Student: The target is a transcriptional regulator of the mdcY family, from bacteria.
Target sequence: MNVLLKGKQGKPSVRDAIEQDIVTGFYSPGDRLDEAGLAARHQVSRTPVREALIQLSTMGLIRMVPNRGAFVTQLTITELVEMFEVMGELEAMCARLAARRIRPEQLKLLEEAQAACATAQQAGNSDDYYYANAEFHRVIYEASGNGFLAENAHALQRRLKPYRRLQLRVPGRVNSSLSEHDEVLAAIRDRDDARARDAMRNHVVIQGEYFSDFLALMRPVERQLIPGE
Starting binder sequence: QNWDDLSGEEKREERIRQMMLFLRMVFAWNMKQLLKRRAGDNSAQTQRLRELYPLYMKYIDEYLETGDLEVYEKVKSVFLQMVEALKQ

Predicted structure:
């Protein structure tokens, strides 16, 4: 399966364009994706749109619902808690290994990403913060020096990006996120792998144990909130 | 901030705040999308949710701004009413 945008100046593939629209919030969790509308928007026939939607479905970014079409993946509270729990362990391992393995050029990139986070926070711009935050995490995944881990962290992060974007729009979250990044960066700079692990886990994980009574209340009804359920 | 330096009550309050941030992110969003899909729906369930959703948003944003535990109790009350409405 070929990605048409790779190595070409200019136009992204229709798959990449739809993915970008999802992660930038042009399409939001639960939105229906109309094949004819996508074909018109990207000035292609329906065949490449259908192929792109299949690829995005295997990546977990959309859900194909029989006889109802394609939807941007919308997760239940339970599903999201479970996915962030796994994400937290993957990213904690990335940070632990990065504390031991980060190269000077990678540390510079991490410091630059954190400076961009701080600039976005000062400007009150949650969208700029979102992109700087994504770069901060990406550098840590790559600095882990474990390609299999980085690949899995990237894949799960891609599925969670729309929710991380929503999270950053919640009042106070950008400020706490920036402070948590400072702790992760300091631990990596100090080569303190246990501290880097713990700081990253605390940054990512949703505290499920405290949350369990809410989850029990929601489980009987939460599927009602999801399109095609 | 060092988690181990927090009192038991401060740890409890921080866990409440983290839970409310998460609910503000996901429950509020999922409810918004449901009500968008039901824009023409006049059922009693949907009308009740339309009444409750703005109150939920008002109180959860006020709680996240102030940390006021009396406001947190209002968030819980509206949340439970929304869950009850969804059961009907």
């Amino acid at each position: 399966m070929n990605v048409l945008l790779k190595g070409k100046q200019g136009k992204p593939s229709v798959r990449d364009a739809i993915e970008q629209d999802i992660v930038t919030g042009f399409y939001s969790p639960g939105d229906r994706l109309d094949e004819a509308g996508l074909a018109a928007r990207h000035q292609v026939s329906r065949t490449p749109v259908r192929e792109a939607l299949i690829q995005l479905s295997t990546m977990g970014l959309i859900r194909m619902v029989p006889n109802r079409g394609a939807f941007v993946t919308q997760l239940t509270i339970t599903e999201l808690v479970e996915m962030f729990e796994v994400m937290g362990e993957l990213e904690a391992m990335c940070a632990r290994l990065a504390a031991r393995r980060i190269r000077p050029e990678q540390l510079k990139l991490l410091e630059e990403a954190q400076a961009a986070c701080a600039t976005a926070q000062q400007a009150g711009n949650s969208d700029d913060y979102y992109y700087a935050n994504a770069e901060f995490h990406r550098v840590i995944y790559e600095a882990s020096g474990n390609g299999f881990l980085a690949e899995n962290a990237h894949a799960l992060q891609r599925r969670l990006k729309p929710y991380r974007r929503l999270q950053l729009r919640v009042p106070g979250r950008v400020n706490s996120s920036l402070s948590e990044h400072d702790e992760v960066l300091a631990a990596i700079r100090d080569r303190d792998d246990a501290r880097a692990r713990d700081a990253m886990r605390n940054h990512v994980v949703i505290q499920g144990e405290y949350f369990s009574d809410f989850l029990a209340l929601m489980r009987p009804v939460e599927r009602q909130l999801i399109p095609g359920e | 901030q060092n988690w181990d330096d927090l009192s038991g009550e401060e740890k409890r309050e921080e866990r409440i705040r983290q839970m409310m941030l998460f609910l503000r992110m996901v429950f509020a969003w999922n409810m918004k999308q449901l009500l968008k899909r039901r824009a023409g729906d006049n059922s009693a369930q949907t009308q009740r949710l339309r009444e409750l959703y703005p109150l939920y948003m008002k109180y959860i944003d006020e709680y996240l701004e102030t940390g006021d535990l009396e406001v947190y109790e209002k968030v819980k009350s509206v949340f439970l009413q929304m869950v009850e409405a969804l059961k009907q």

Tutor: Every structure here is a computer prediction, and every change in binding is a model's score of a predicted interface, not a measurement.

Student: The first variant is p.Gln45Glu, on helix 2 of the binder. What does Gln45 do beforehand, and is complex formation predicted to be favoured by the swap?

Tutor: In the starting design, the binder's Gln45 only grazes the target's Gln224. Complex formation is predicted to be favoured, so this variant becomes the reference. Glu45 itself has no lasting contact with the target. Instead, the whole binder settles differently. Its Trp3 now packs against the target's Asn175 and Ser176 and hydrogen-bonds to Ser179, while binder residues Arg15, Phe22 and Leu23 give up contacts with Tyr210, Phe211 and Phe214 respectively. Nothing at position 45 explains the gain.

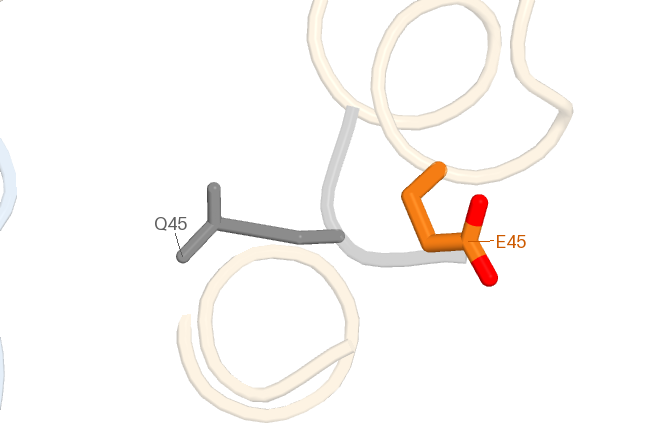
Close-up of p.Gln45Glu, with the old side chain in gray and the new one in orange, the old binder laid onto the new pose, and no target residue near enough to be drawn. Only one of the repeated predictions is pictured each time, with dashes for its possible hydrogen bonds; the text goes by what most predictions agree on, which may be fewer bonds.

Student: Next is p.Leu21Phe, on helix 1. Does this variant show enhanced predicted affinity over the reference?

Tutor: Leu21 packs against the target's Val170. The answer is no: predicted affinity is comparable, and the reference stays as it is. Phe21 keeps Val170 and adds the neighbouring Pro171, while Trp3 loses its packing on Asn175. One greasy side chain replaces another on a greasy spot, which probably accounts for the small effect.

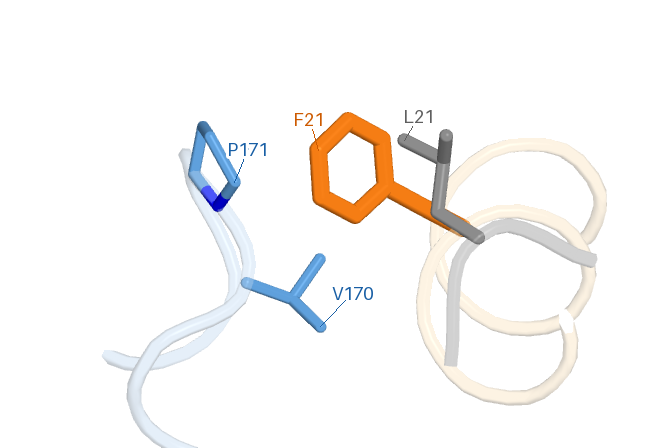
Close-up of p.Leu21Phe, with the target's Val170 and Pro171 in blue.

Student: Then p.Trp29Met, further along helix 1. Would you expect it to loosen the binder's predicted hold on the target?

Tutor: Trp29 lies against the target's Pro29, Tyr163 and Leu166. No, the predicted hold is unchanged, and the reference stands. Met29 packs on the same three residues. It is smaller and not aromatic, but it is still hydrophobic, and that seems to be enough here.

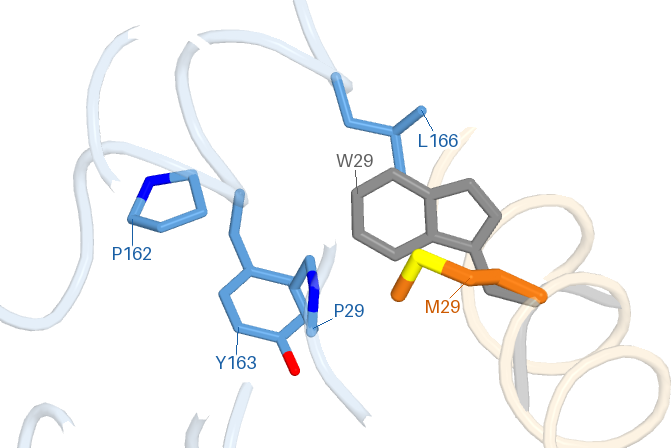
Close-up of p.Trp29Met, with the target's Pro29, Pro162, Tyr163 and Leu166 in blue.

Student: Now p.Leu23Gly, also on helix 1. Following that swap, how does the binder compare with the reference in its predicted binding?

Tutor: Leu23 packs into a hydrophobic patch of the target made by Ile77, Val81 and Phe211. The variant is predicted to bind far worse than the reference, so it is dropped. Gly23 just brushes Phe214, the binder shifts, and Trp3 loses its hydrogen bond to Ser179. The binder's Asp4 also ends up near the target's Glu183, which carries the same charge. The likeliest reason is that glycine has no side chain to fill the greasy patch.

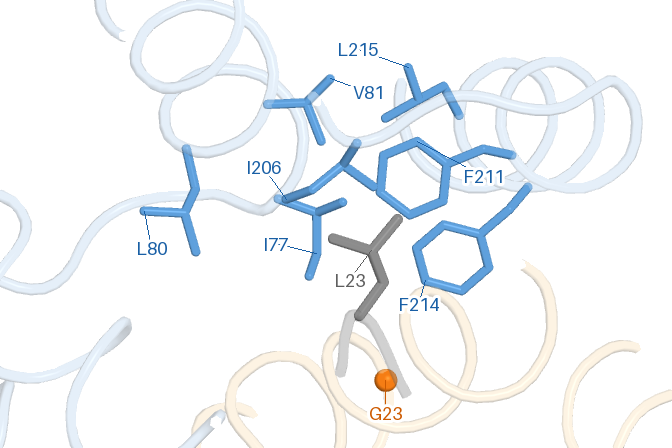
Close-up of p.Leu23Gly, with the target's Ile77, Leu80, Val81, Ile206, Phe211, Phe214 and Leu215 in blue.

Student: The next variant joins two swaps, p.Leu21Phe + p.Glu45Gln. The second puts the original glutamine back. Is complex formation predicted to be favoured?

Tutor: In the reference, Leu21 packs on Val170 and Glu45 has no lasting contact. Complex formation is predicted to be favoured, and this double variant becomes the new reference. Phe21 reaches both Val170 and Pro171, and Gln45 again grazes Gln224. Away from both positions, the binder's Tyr72 and Lys76 now pack on the target's Phe214. Phe21 alone made little predicted difference, and Gln45 has not been restored by itself, so the gain belongs to the pair. The contacts don't show how it divides.

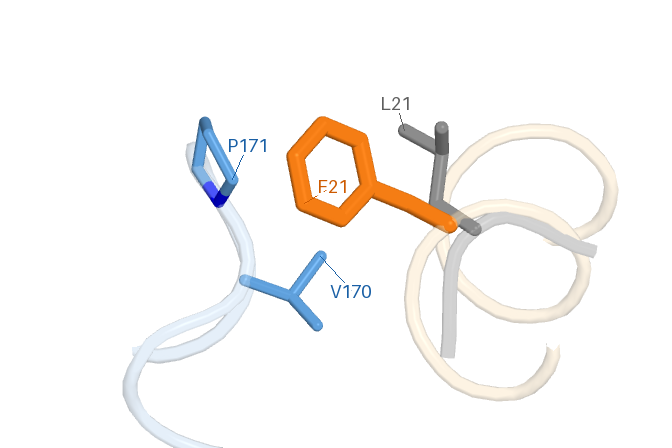
Close-up of p.Leu21Phe from the double variant, with the target's Val170 and Pro171 in blue.

Student: So the reference now carries Phe21 and Gln45. On top of that comes p.Phe22Met. Does it show enhanced predicted affinity?

Tutor: Phe22 is among the most buried-looking residues of helix 1, packing on the target's Leu80, Phe84, Tyr163, Leu166, Gln167 and Ile206. No, predicted affinity is diminished, and the reference is kept. Met22 holds on to Tyr163, Gln167 and Ile206 but loses Leu80, Phe84 and Leu166. Methionine is hydrophobic too, so the shortfall probably comes from losing the aromatic ring and the surface it covers.

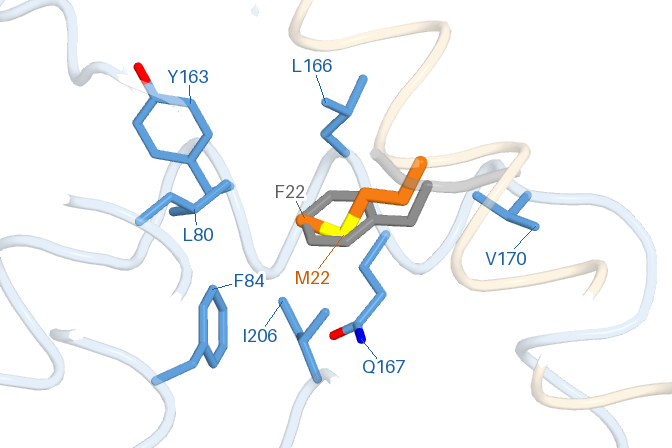
Close-up of p.Phe22Met, with the target's Leu80, Phe84, Tyr163, Leu166, Gln167, Val170 and Ile206 in blue.

Student: Back to position 29, this time with p.Trp29Gln. Would you expect this one to loosen the predicted hold?

Tutor: Trp29 still packs on Pro29, Tyr163 and Leu166. Yes, the predicted hold loosens, and the reference stays. Gln29 packs on Pro29 and hydrogen-bonds to that residue's backbone, but Tyr163 and Leu166 are left without it. Elsewhere, Arg15 loses its salt bridge with the target's Glu180. Set beside the methionine variant, this suggests that position 29 needs a hydrophobic side chain, and that a polar one pays for leaving Tyr163 and Leu166 uncovered.

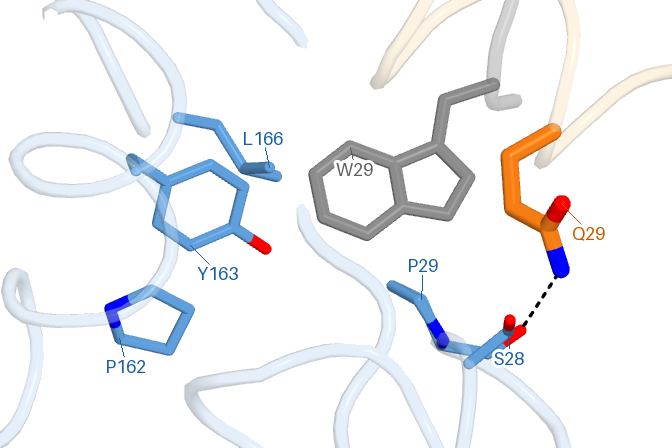
Close-up of p.Trp29Gln, with the target's Ser28, Pro29, Pro162, Tyr163 and Leu166 in blue.

Student: Next, p.Met19Phe on helix 1. How does the binder compare with the reference in its predicted binding after that?

Tutor: Met19 packs on the target's Ile206 and Phe211. The variant is predicted to bind far worse than the reference, and it isn't carried forward. Phe19 does find hydrophobic partners in Ile77, Phe211 and Phe214, so lost greasy contact at this position is not the obvious culprit. Next door, though, Gln18 loses its hydrogen bonds to Ser176 and to the backbone of Gly172. A bulkier ring may be hard to fit here without disturbing its neighbours.

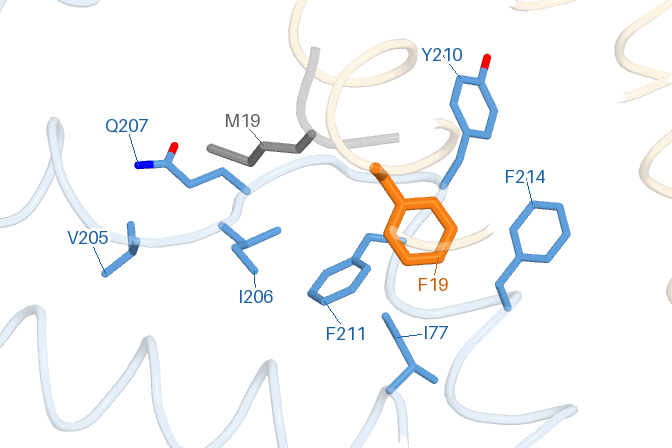
Close-up of p.Met19Phe, with the target's Ile77, Val205, Ile206, Gln207, Tyr210, Phe211 and Phe214 in blue.

Student: Another pair: p.Arg15His + p.Val83Ala, on helices 1 and 3. Is complex formation predicted to be favoured or disfavoured?

Tutor: Arg15 forms a salt bridge with the target's Glu180, although the like-charged Arg173 is also close. Val83 packs on Leu217 and Val221. Complex formation is predicted to be disfavoured, so the reference holds. His15 keeps a hydrogen bond to Glu180 and packs on it, while Ala83 just touches Val221. A weaker charge pairing and a smaller greasy side chain could each contribute, but with both swaps made together, the blame can't be assigned.

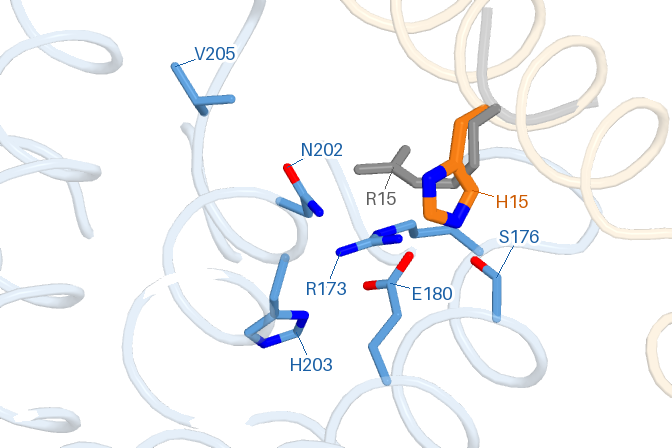
Close-up of p.Arg15His from the double variant, with the target's Arg173, Ser176, Glu180, Asn202, His203 and Val205 in blue.

Student: Now p.Gln18Lys, on helix 1. Does it show enhanced predicted affinity over the reference?

Tutor: Gln18 is well connected. It packs on the target's Val170 and Arg173, and hydrogen-bonds to Ser176 and to the backbone of Gly172. No, predicted affinity is greatly diminished, and the variant is set aside. The binder shifts, and Lys18 hydrogen-bonds to Asn202 instead, through both that residue's side chain and its backbone. Trp3 also loses its contacts with Ser176 and Ser179. A likely reason is charge: lysine is positive, and the old site lies beside the positive Arg173, where a neutral glutamine is easier to accommodate.

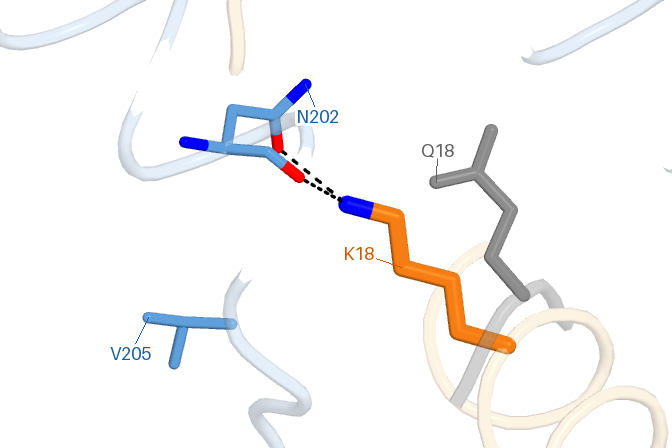
Close-up of p.Gln18Lys, with the old binder laid onto the new pose and the target's Asn202 and Val205 in blue.

Student: Position 15 again, with p.Arg15Trp on its own. Would you expect it to loosen the predicted hold?

Tutor: Arg15 has the same salt bridge with Glu180, with Arg173 nearby. Yes, the predicted hold loosens, and by a large margin, so the reference is unchanged. Trp15 packs on Tyr210 and Phe211, but the binder shifts and Trp3 again comes away from Ser176 and Ser179. The new aromatic contacts evidently don't compensate in the model, perhaps because tryptophan has no charge to offer Glu180.

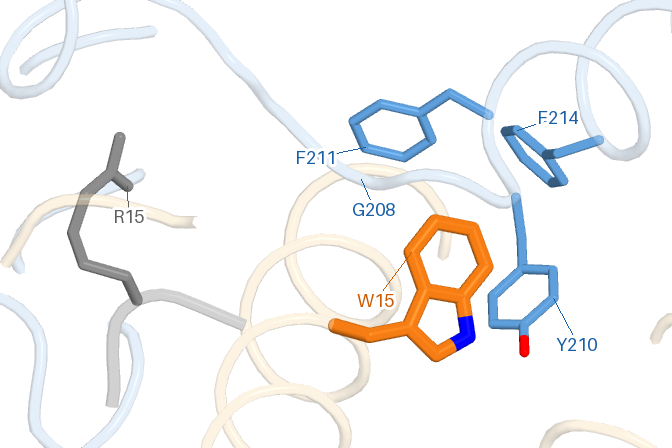
Close-up of p.Arg15Trp, with the old binder laid onto the new pose and the target's Gly208, Tyr210, Phe211 and Phe214 in blue.

Student: Then p.Arg24Phe, still on helix 1. How does the binder compare with the reference in its predicted binding?

Tutor: Arg24 has no lasting contact with the target in the reference. The variant is predicted to bind better, and it becomes the new reference. Phe24 lightly touches Phe214. Around it, Leu23 gains packing on Phe214 and Tyr63 gains Pro171, while Tyr72 and Lys76 lose Phe214 and Phe79 loses Leu217. A hydrophobic side chain may suit the neighbourhood of Phe214 better than a charged one, but so light a contact explains the gain only in part.

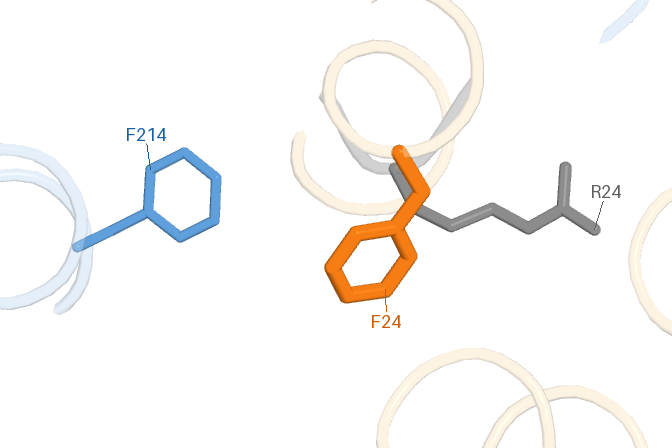
Close-up of p.Arg24Phe, with the target's Phe214 in blue.

Student: With Phe24 in the reference, the next variant is p.Met20Tyr + p.Met31Leu. Is complex formation predicted to change?

Tutor: Met20 packs on the target's Phe211 and Phe214, and Met31 on Leu225. Complex formation is predicted to be unaffected, so the reference stays. Tyr20 keeps both phenylalanines and adds a hydrogen bond to the backbone of Glu209, whereas Leu31 has only a faint touch on Leu225. Met19 and Leu23 each lose a contact as well. Small gains and losses may be cancelling, but the pair can't show what either swap does alone.

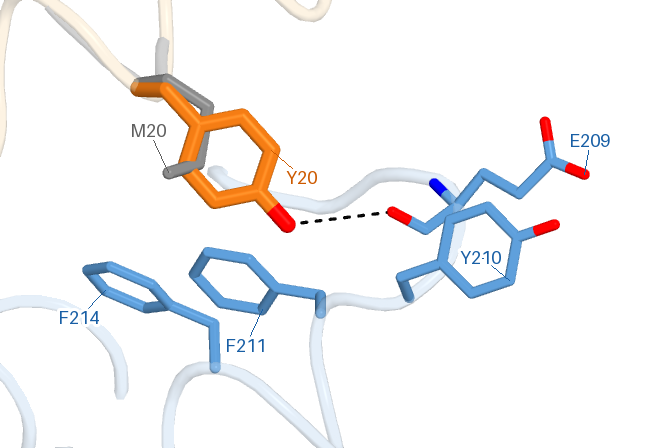
Close-up of p.Met20Tyr from the double variant, with the target's Glu209, Tyr210, Phe211 and Phe214 in blue.

Student: Another pair, on helix 3: p.Val83Ile + p.Lys87Glu. Does it show enhanced predicted affinity?

Tutor: Val83 packs on Leu217, and Lys87 lightly touches Leu217 and Val221. No, predicted affinity is comparable, and the reference is kept. Ile83 makes only slight contact with Leu217, Met218 and Val221, and Glu87 only with Val221. Both positions touch the target lightly afterwards, which fits a small effect, though the two swaps are not separated.

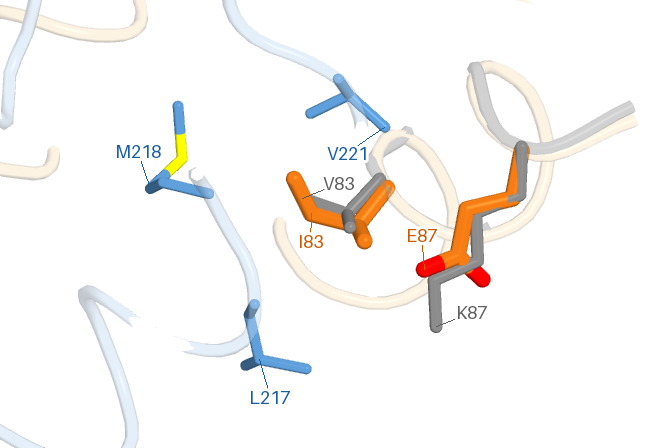
Close-up of p.Val83Ile + p.Lys87Glu, with the target's Leu217, Met218 and Val221 in blue.

Student: And p.Trp3Val, in the loop before helix 1? Would you expect it to loosen the predicted hold?

Tutor: Trp3 packs on the target's Asn175, Ser176 and Ser179, with a hydrogen bond to Ser179. No, the predicted hold is unchanged, and the reference stays. Val3 has no lasting contact at all. Trp3's contacts look substantial, yet the model gives them little weight, and the structure doesn't say why.

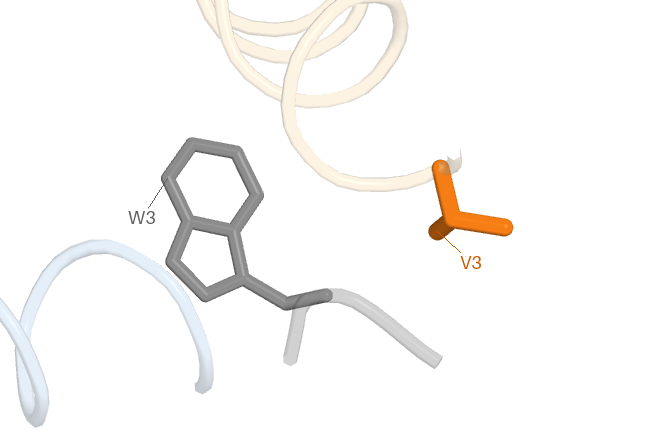
Close-up of p.Trp3Val, with the old binder laid onto the new pose and no target residue near enough to be drawn.

Student: Which design is the overall best, and how does it differ from the start?

Tutor: It is the reference that carries Phe21 and Phe24, with the original Gln45. It is predicted to bind far better than the starting design.
Final binder sequence: QNWDDLSGEEKREERIRQMMFFLFMVFAWNMKQLLKRRAGDNSAQTQRLRELYPLYMKYIDEYLETGDLEVYEKVKSVFLQMVEALKQ

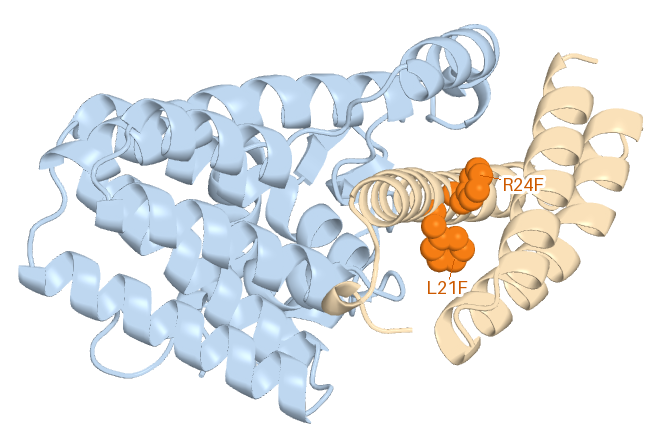
The whole final complex, with the target in pale blue, the binder in pale orange, and the side chains that differ from the start as orange spheres.

Student: So what does this target want from a binder?

Tutor: Above all, the predictions favor a helix 1 with a well-fitted hydrophobic face. Position 23 needs a real greasy side chain such as leucine for the patch around Ile77, Val81 and Phe211. Position 22 favors phenylalanine over methionine, while position 19 favors methionine over phenylalanine, so size matters as much as greasiness. Position 29 accepts tryptophan or methionine against Tyr163 and Leu166, but not glutamine.

Beside that face, the predictions favor polar residues matched to their partners. Position 18 favors neutral glutamine near Arg173, and lysine should be avoided. Position 15 favors arginine facing Glu180. Tryptophan is clearly worse there, while the case against histidine is less certain because Val83Ala came with it.

Phenylalanine at 24 is favored over arginine. Phenylalanine at 21 is compatible with the best design, but its own share of the gain is unclear, and position 45 gives no simple rule. Trp3 appears replaceable. The paired swaps at 20 with 31, and at 83 with 87, change little, so those positions offer no firm individual lessons.